Scientist: The target is a PAS domain-containing protein from Alphaproteobacteria: MPVPYSKLLRHILLVDVAEGQHKLRVRLMGTRLVNCFDRDLTGQILQNTGSDPLGSVLAGYCRSALQERHPVAFGPMQCHMQDNDVLIHETLALPLSADMMRINMILMGISSQPRSAIGPLAG

The starting nanobody, numbered sequentially along its chain, is: QVQLQESGGGLVQAGGSLRLSCAASGILLRKNPIAWYRQTPGKQRERIAIIIGKGFQDYVDSVKGRFTISRDDAKNTMYLQMNSLIPEDTAVYYCNLTRVLSDGSDNFWGRGTQVTVSS

The predicted pose of the binder on its target:
Amino acid sequence: MPVPYSKLLRHILLVDVAEGQHKLRVRLMGTRLVNCFDRDLTGQILQNTGSDPLGSVLAGYCRSALQERHPVAFGPMQCHMQDNDVLIHETLALPLSADMMRINMILMGISSQPRSAIGPLAG
Amino acid sequence: QVQLQESGGGLVQAGGSLRLSCAASGILLRKNPIAWYRQTPGKQRERIAIIIGKGFQDYVDSVKGRFTISRDDAKNTMYLQMNSLIPEDTAVYYCNLTRVLSDGSDNFWGRGTQVTVSS
């Protein structure tokens, strides 16, 4: 195995969908995401409210995937930081169904890296 | 004790640019979620751009590619670079800081700065 599964999980957010798609509970939040956001939302309900800005952003991604019922991508987006650093963010949200009828889970991969780290990668 | 002060608003022609600033005192921007909101008369205040944690950011679709949120930790100041402005961007713009607590959150707001985009 070229990459251990534990390293891939670091960038993963897994959300359970229940109660007719009204309830979004974080089942797993990868350690790289916890470090990136400075928050660990594991076990929490994601709500589109002003009381938790991170939760509201992630709830929005989940609801977009639920509405579209196919993979949805967000980004790339850039943030200009001190010292001319630029971070590139990209999120892919995958709605999943155990019964092939109802979406019961959303798997998200979230990448955040400096632009300098992605230079001439096509070469 | 915590204060947020917007500046940089004004009148600009469509297609033009503005840069808004939000200076903070009494709290560090780098440790808390920070955002820009805007409000037009008769509508609810809308979050349009946000920075979370170590620089994760998000934008509403209507401003993606035109607006850029940024943070200067040394100056404890947040910015919104607004390019390719259109009349629909006319609004009062507010900076916001959310301090997340174990049992809720504190929200701090600036007084707002008017941006008016003429056709």

Colleague: Every structure and binding outcome here is computed, and none has been checked by experiment.

Scientist: What does K54L do, in the binder's CDR2?

Colleague: It is predicted to bind far more weakly. Lys54 forms a salt bridge with the target's Asp38 and hydrogen bonds to the backbone of its Asn35 and Cys36. With leucine, the binder has no reliable placement. A hydrocarbon side chain probably cannot satisfy this polar patch, and the starting design remains the baseline.

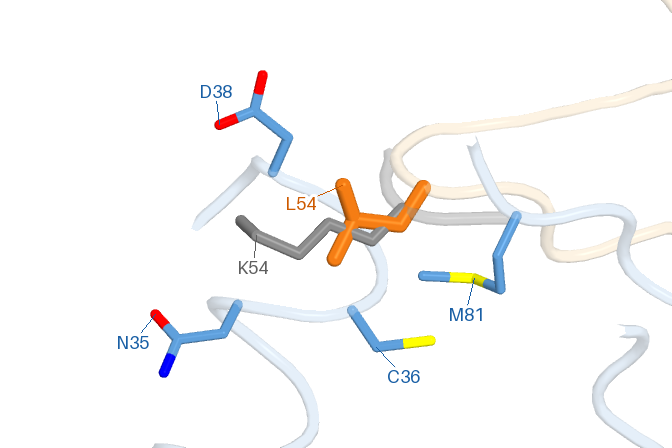
K54L near target Asn35, Cys36 and Asp38, with the old side chain gray, the new one orange and target residues blue. The close-ups each come from a single predicted structure, whose polar contacts are dashed; the description keeps to bonds found in a majority of the models.

Scientist: And F56L, in the same loop?

Colleague: The predicted effect is strongly negative. The binder's Phe56 nestles among the target's Phe37, Val57, Tyr61 and His89, whereas the leucine mutant yields no trustworthy complex. Leucine is hydrophobic too, so this largely aromatic site seems to need the size and flat face of a ring.

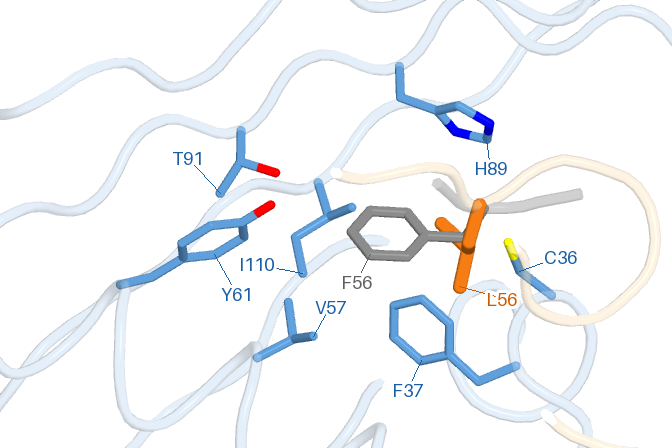
F56L overlaid on the earlier design's pose, among target Phe37, Val57, Tyr61 and His89.

Scientist: What about P33D, in CDR1?

Colleague: Predicted binding is improved, and this becomes the baseline. The binder's Pro33 rests against the target's Pro53. Aspartate keeps that contact and adds a salt bridge to the target's Arg39, which apparently outweighs the like charge of nearby target Asp52. In CDR3, Val100 also comes against that Asp52, while Ser105 loses a hydrogen bond to the backbone of target Ser51.

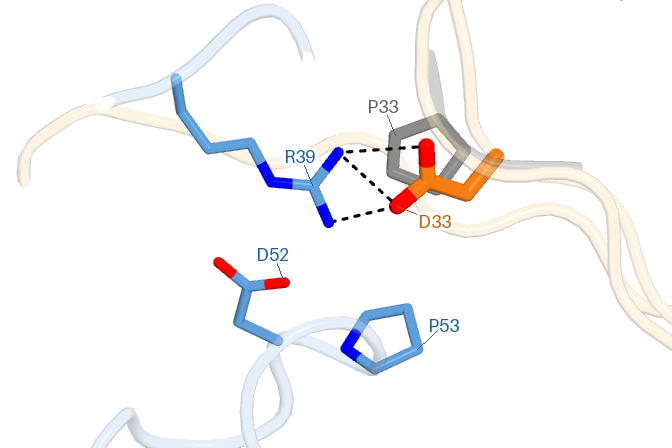
P33D beside target Arg39, Asp52 and Pro53.

Scientist: How does D33E compare?

Colleague: That mutant is predicted to bind much more weakly, with no dependable binding arrangement. Glutamate retains the charge but is one carbon longer. My inference is that aspartate's reach matters, letting it pair with the target's Arg39 while fitting beside Asp52 and Pro53. Asp33 stays.

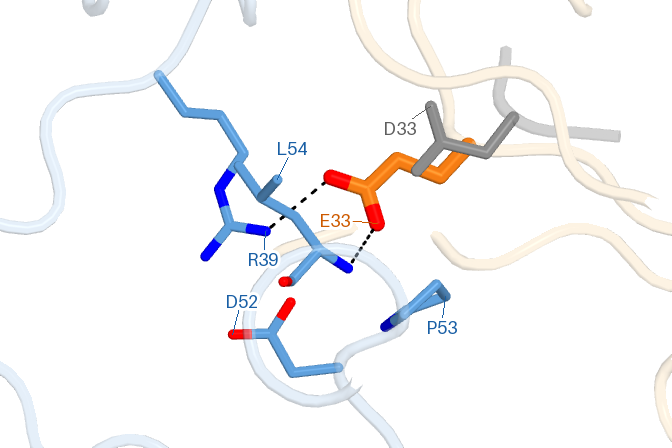
D33E with target Arg39, Asp52, Pro53 and Leu54.

Scientist: Back in CDR2, what happens with K54S?

Colleague: Predicted binding is reduced. Serine hydrogen bonds to the target's Asp38 and the backbone of Cys36, but gives up lysine's salt bridge and its contacts with target Asn35 and Met81. The binder's Ile52 also leaves target Phe37, although Ser105 regains its bond to target Ser51. Keeping a polar link to Asp38 may explain why serine costs less than leucine.

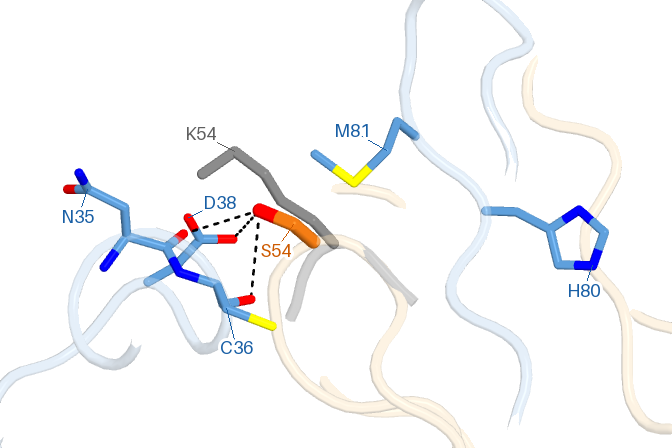
K54S near target Asn35, Cys36, Asp38 and Met81.

Scientist: And T98M, in CDR3?

Colleague: Its predicted effect is negative. Thr98 touches the target's Pro53, and methionine spreads onto Ser51 and Asp52 as well. But the binder's Asp33, Val100 and Ser105 lose their packing against that same stretch, even though Ser105 gains a hydrogen bond there. The longer side chain seems to displace its neighbors, so threonine is kept.

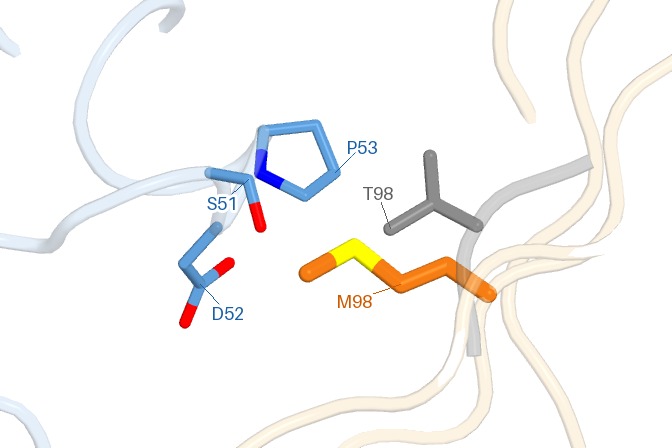
T98M alongside target Ser51, Asp52 and Pro53.

Scientist: What comes of Y59F, in CDR2?

Colleague: The mutant is predicted to bind more tightly, so Phe59 joins Asp33 in the baseline. Tyr59 only grazes the target's Met77, and phenylalanine has no persistent contact with the target in this model. The mutation removes just a hydroxyl group, and the contacts don't explain the gain.

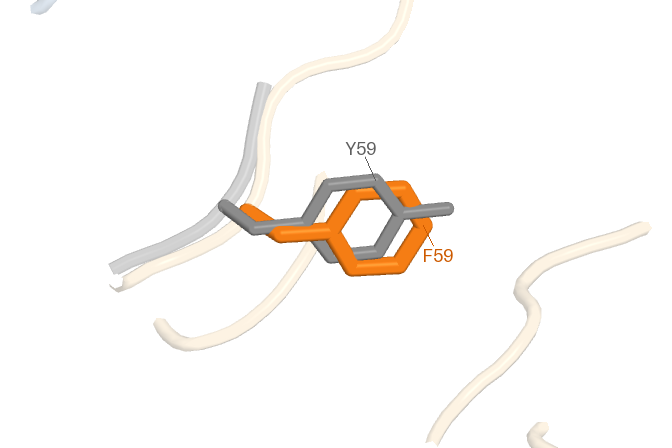
Y59F, with no target residue close enough to be drawn.

Scientist: How does D33I fare?

Colleague: Predicted binding is sharply reduced, and the binder cannot be placed with any certainty. Isoleucine cannot reproduce the salt bridge to the target's Arg39. Yet the original proline manages without one, so lost charge is unlikely to be the whole reason. Together with glutamate, this suggests there is little room for a larger side chain.

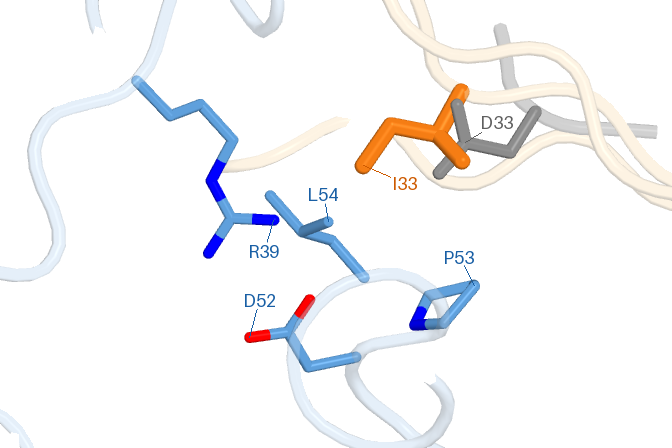
D33I with target Arg39, Asp52, Pro53 and Leu54.

Scientist: What does K54R give?

Colleague: A large negative effect is predicted. Arginine still touches the target's Asn35 and forms backbone hydrogen bonds with Cys36 and now His80, but the salt bridge to Asp38 and the hydrogen bond to Asn35 disappear. Positive charge alone seems insufficient, perhaps because the bulkier tip cannot sit where lysine's does. Lys54 stays.

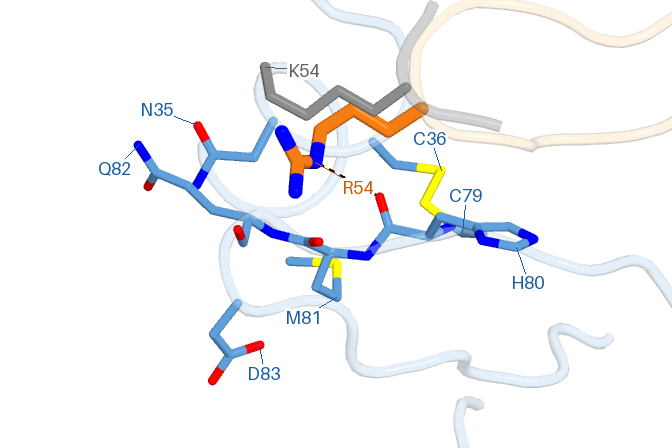
K54R near target Asn35, Cys36, His80 and Met81.

Scientist: And G104F, in CDR3?

Colleague: This one is predicted to bind more weakly. Neither glycine nor phenylalanine makes lasting contact with the target, so the interface offers no direct explanation. Glycine allows backbone angles that other residues resist, and the loop may depend on that freedom.

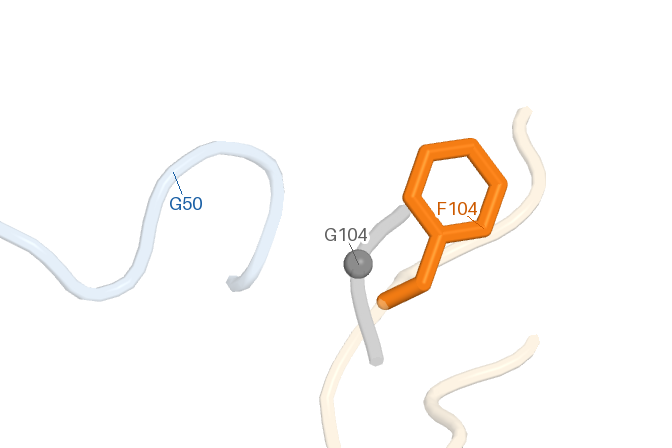
G104F with target Gly50.

Scientist: What about Q57A, in CDR2?

Colleague: The predicted effect is positive, and the baseline now carries P33D+Q57A+Y59F. Gln57 lies against the target's Gln78 and shares a backbone hydrogen bond with it, whereas alanine sits against Cys79. The binder's Ile51 also reaches Cys79, and in its framework Lys64 meets target Met77 while Ile69 bonds backbone to backbone with target His80. The smaller side chain probably lets the binder settle along this target strand.

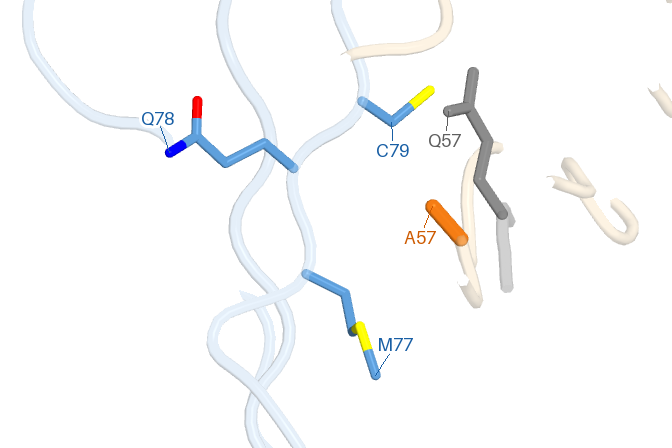
Q57A beside target Met77, Gln78 and Cys79.

Scientist: How does S102K, in CDR3, turn out?

Colleague: Predicted binding is essentially unchanged. Neither serine nor lysine engages the target consistently, so the added charge has no evident partner. A backbone hydrogen bond appears between the binder's Arg71 and the target's Gln82, without a clear benefit. The mutation is not carried forward.

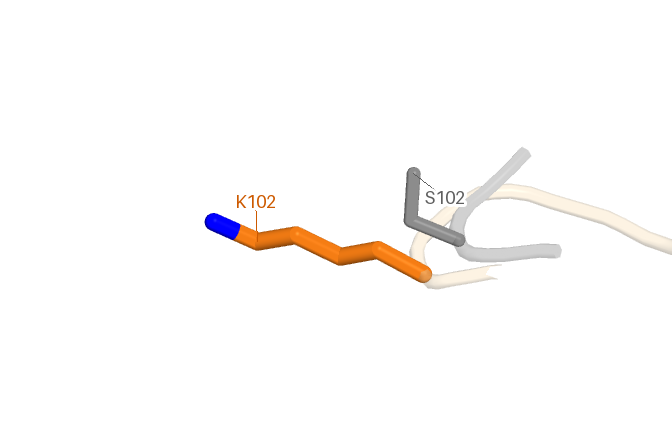
S102K, with no target residue near enough to show.

Scientist: And L29M, in CDR1?

Colleague: The predicted effect is neutral. One hydrophobic residue replaces another, and neither holds a contact with the target. Elsewhere, the binder's Arg71 touches target Met81 and its Asp73 hydrogen bonds to target Gln82, but the baseline stands.

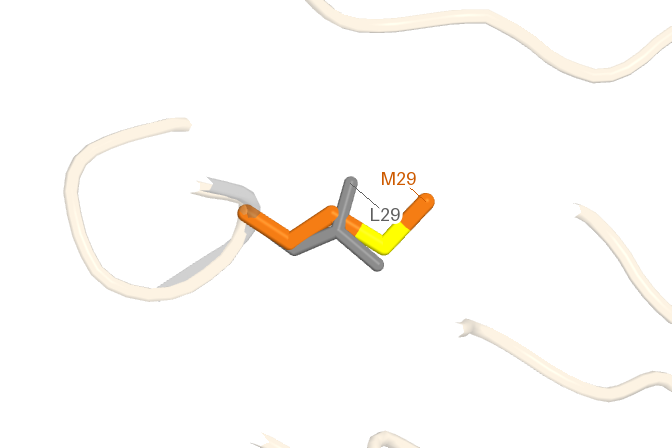
L29M, shown without target residues because none is close enough.

Scientist: What does I34V do, in that same loop?

Colleague: It is predicted to bind about as tightly as the baseline, which keeps Ile34. Although it follows Asp33 in the chain, this binder position has no regular target partner with either residue. Trimming one carbon appears harmless.

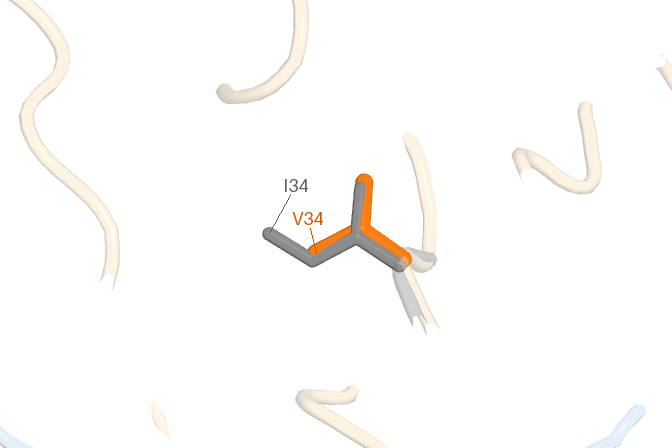
I34V, with no target residue within drawing range.

Scientist: Returning to CDR2, what about F56M?

Colleague: Predicted binding is greatly reduced. In the current baseline, Phe56 contacts the target's Phe37, His89 and Ile110. Methionine keeps the first two and trades Ile110 for Tyr61. The binder's Lys54 also loses its packing against target Asp38, while Arg71 gains a backbone bond to target Gln82. As with leucine, a nonaromatic side chain seems a poor substitute for the ring.

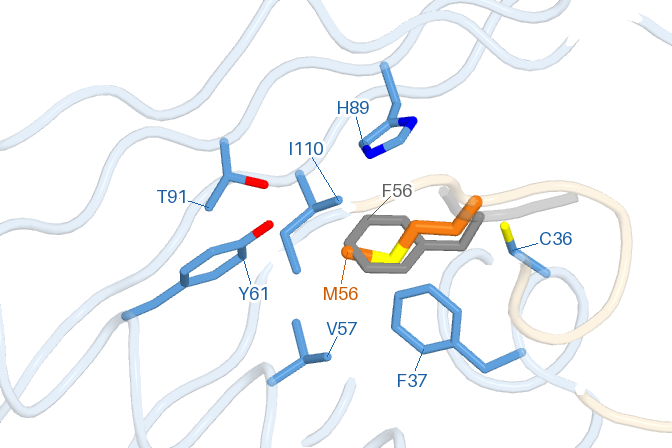
F56M among target Phe37, Tyr61, His89 and Ile110.

Scientist: How does I51T, also in CDR2, compare?

Colleague: Weaker binding is predicted. Both isoleucine and threonine touch the target's Cys79, and the binder's Ser105 slips off target Ser51. Threonine is smaller and more polar, so it probably suits the nonpolar cysteine side chain less well. Ile51 is retained.

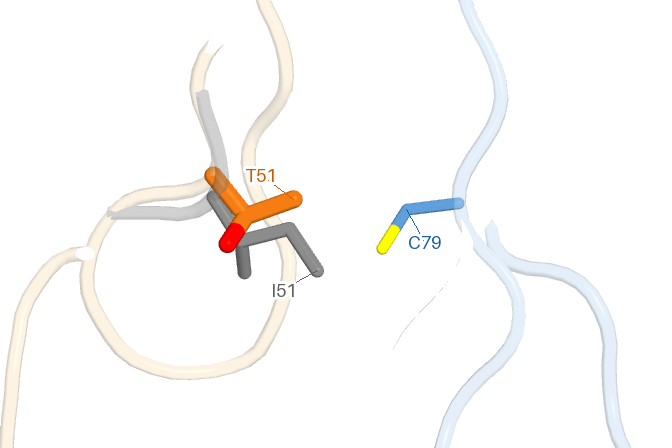
I51T next to target Cys79.

Scientist: And F59N?

Colleague: Here the predicted effect is negative. In this baseline, the binder's Phe59 does lean on the target's Met77, which asparagine merely brushes. Binder Lys64 loses Met77 too, and Ile69 loses its backbone bond to target His80, though Asp73 picks up target Gln82. Since phenylalanine also outperforms tyrosine, a nonpolar ring may best support this edge of the interface.

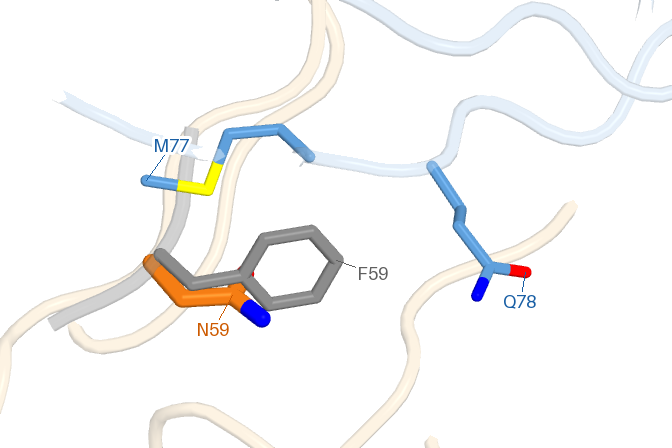
F59N near target Met77 and Gln78.

Scientist: What happens with G55Y, in CDR2?

Colleague: Predicted binding is about the same. Tyrosine preserves glycine's backbone hydrogen bond to the target's His89 and adds side-chain contacts with Cys36, Met81, Leu87, His89 and Ser112. The binder's Phe56 also reaches target Cys36, and Asp73 touches target Gln82. There seems to be room for a ring, but the contacts don't explain why filling it brings no gain. Gly55 remains.

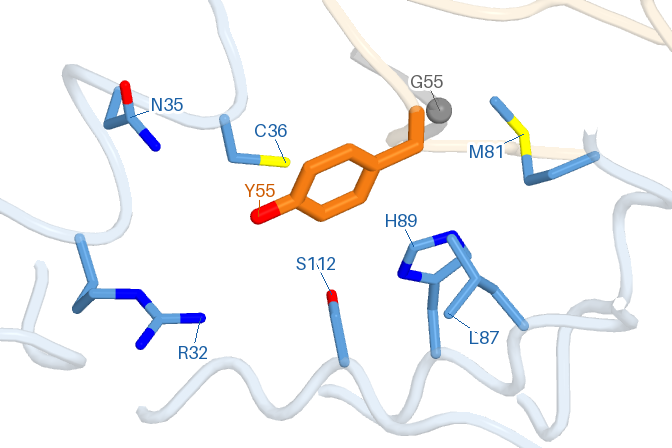
G55Y among target Cys36, Met81, Leu87, His89 and Ser112.

Scientist: Which design is best overall?

Colleague: The one carrying P33D+Q57A+Y59F. It is predicted to bind far more tightly than the starting nanobody, with a confidently modelled interface. Its sequence is: QVQLQESGGGLVQAGGSLRLSCAASGILLRKNDIAWYRQTPGKQRERIAIIIGKGFADFVDSVKGRFTISRDDAKNTMYLQMNSLIPEDTAVYYCNLTRVLSDGSDNFWGRGTQVTVSS

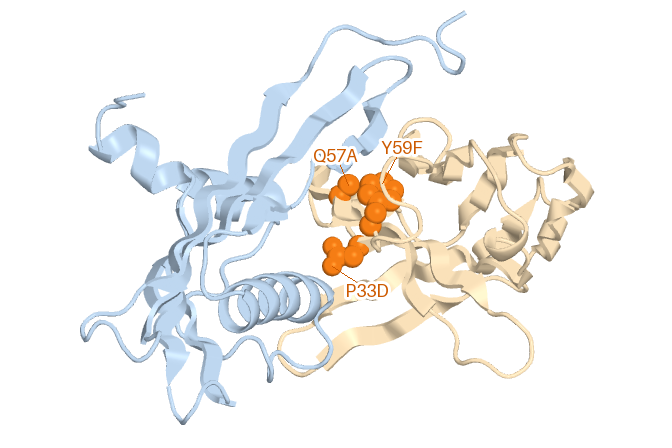
The whole final complex, with the target pale blue, the binder pale orange and the side chains that differ from the start as orange spheres.

Scientist: So what does this target want from a binder?

Colleague: The predictions favor an interface centered on CDR2. At binder position 54, they prefer lysine, pairing with the target's Asp38 and bonding to the backbone around Asn35. At 56, they prefer phenylalanine, set among target Phe37, His89 and Ile110. In CDR1, a short acidic side chain at 33 suits target Arg39.

Along the target strand from Met77 to His80, they favor nonpolar binder residues: isoleucine at 51, a small alanine at 57 and phenylalanine at 59, with framework Ile69 and Arg71 bonding to the strand's backbone. The binder's Arg47 and Asp58 hydrogen bond to target Ser56 and Tyr61 respectively, and its Ile50 and Ile52 supply hydrophobic contacts, though none of these four is varied here.

The predictions argue against glutamate or isoleucine at binder position 33, replacing Lys54 even with arginine, removing the ring at 56, polar substitutes at 51 and 59, and extra bulk at 98 or 104. Positions 29, 34, 55 and 102 tolerate the mutations tried, without reward. Above all, they favor side chains whose length and shape fit their site, since matching the charge or adding contacts is not enough by itself.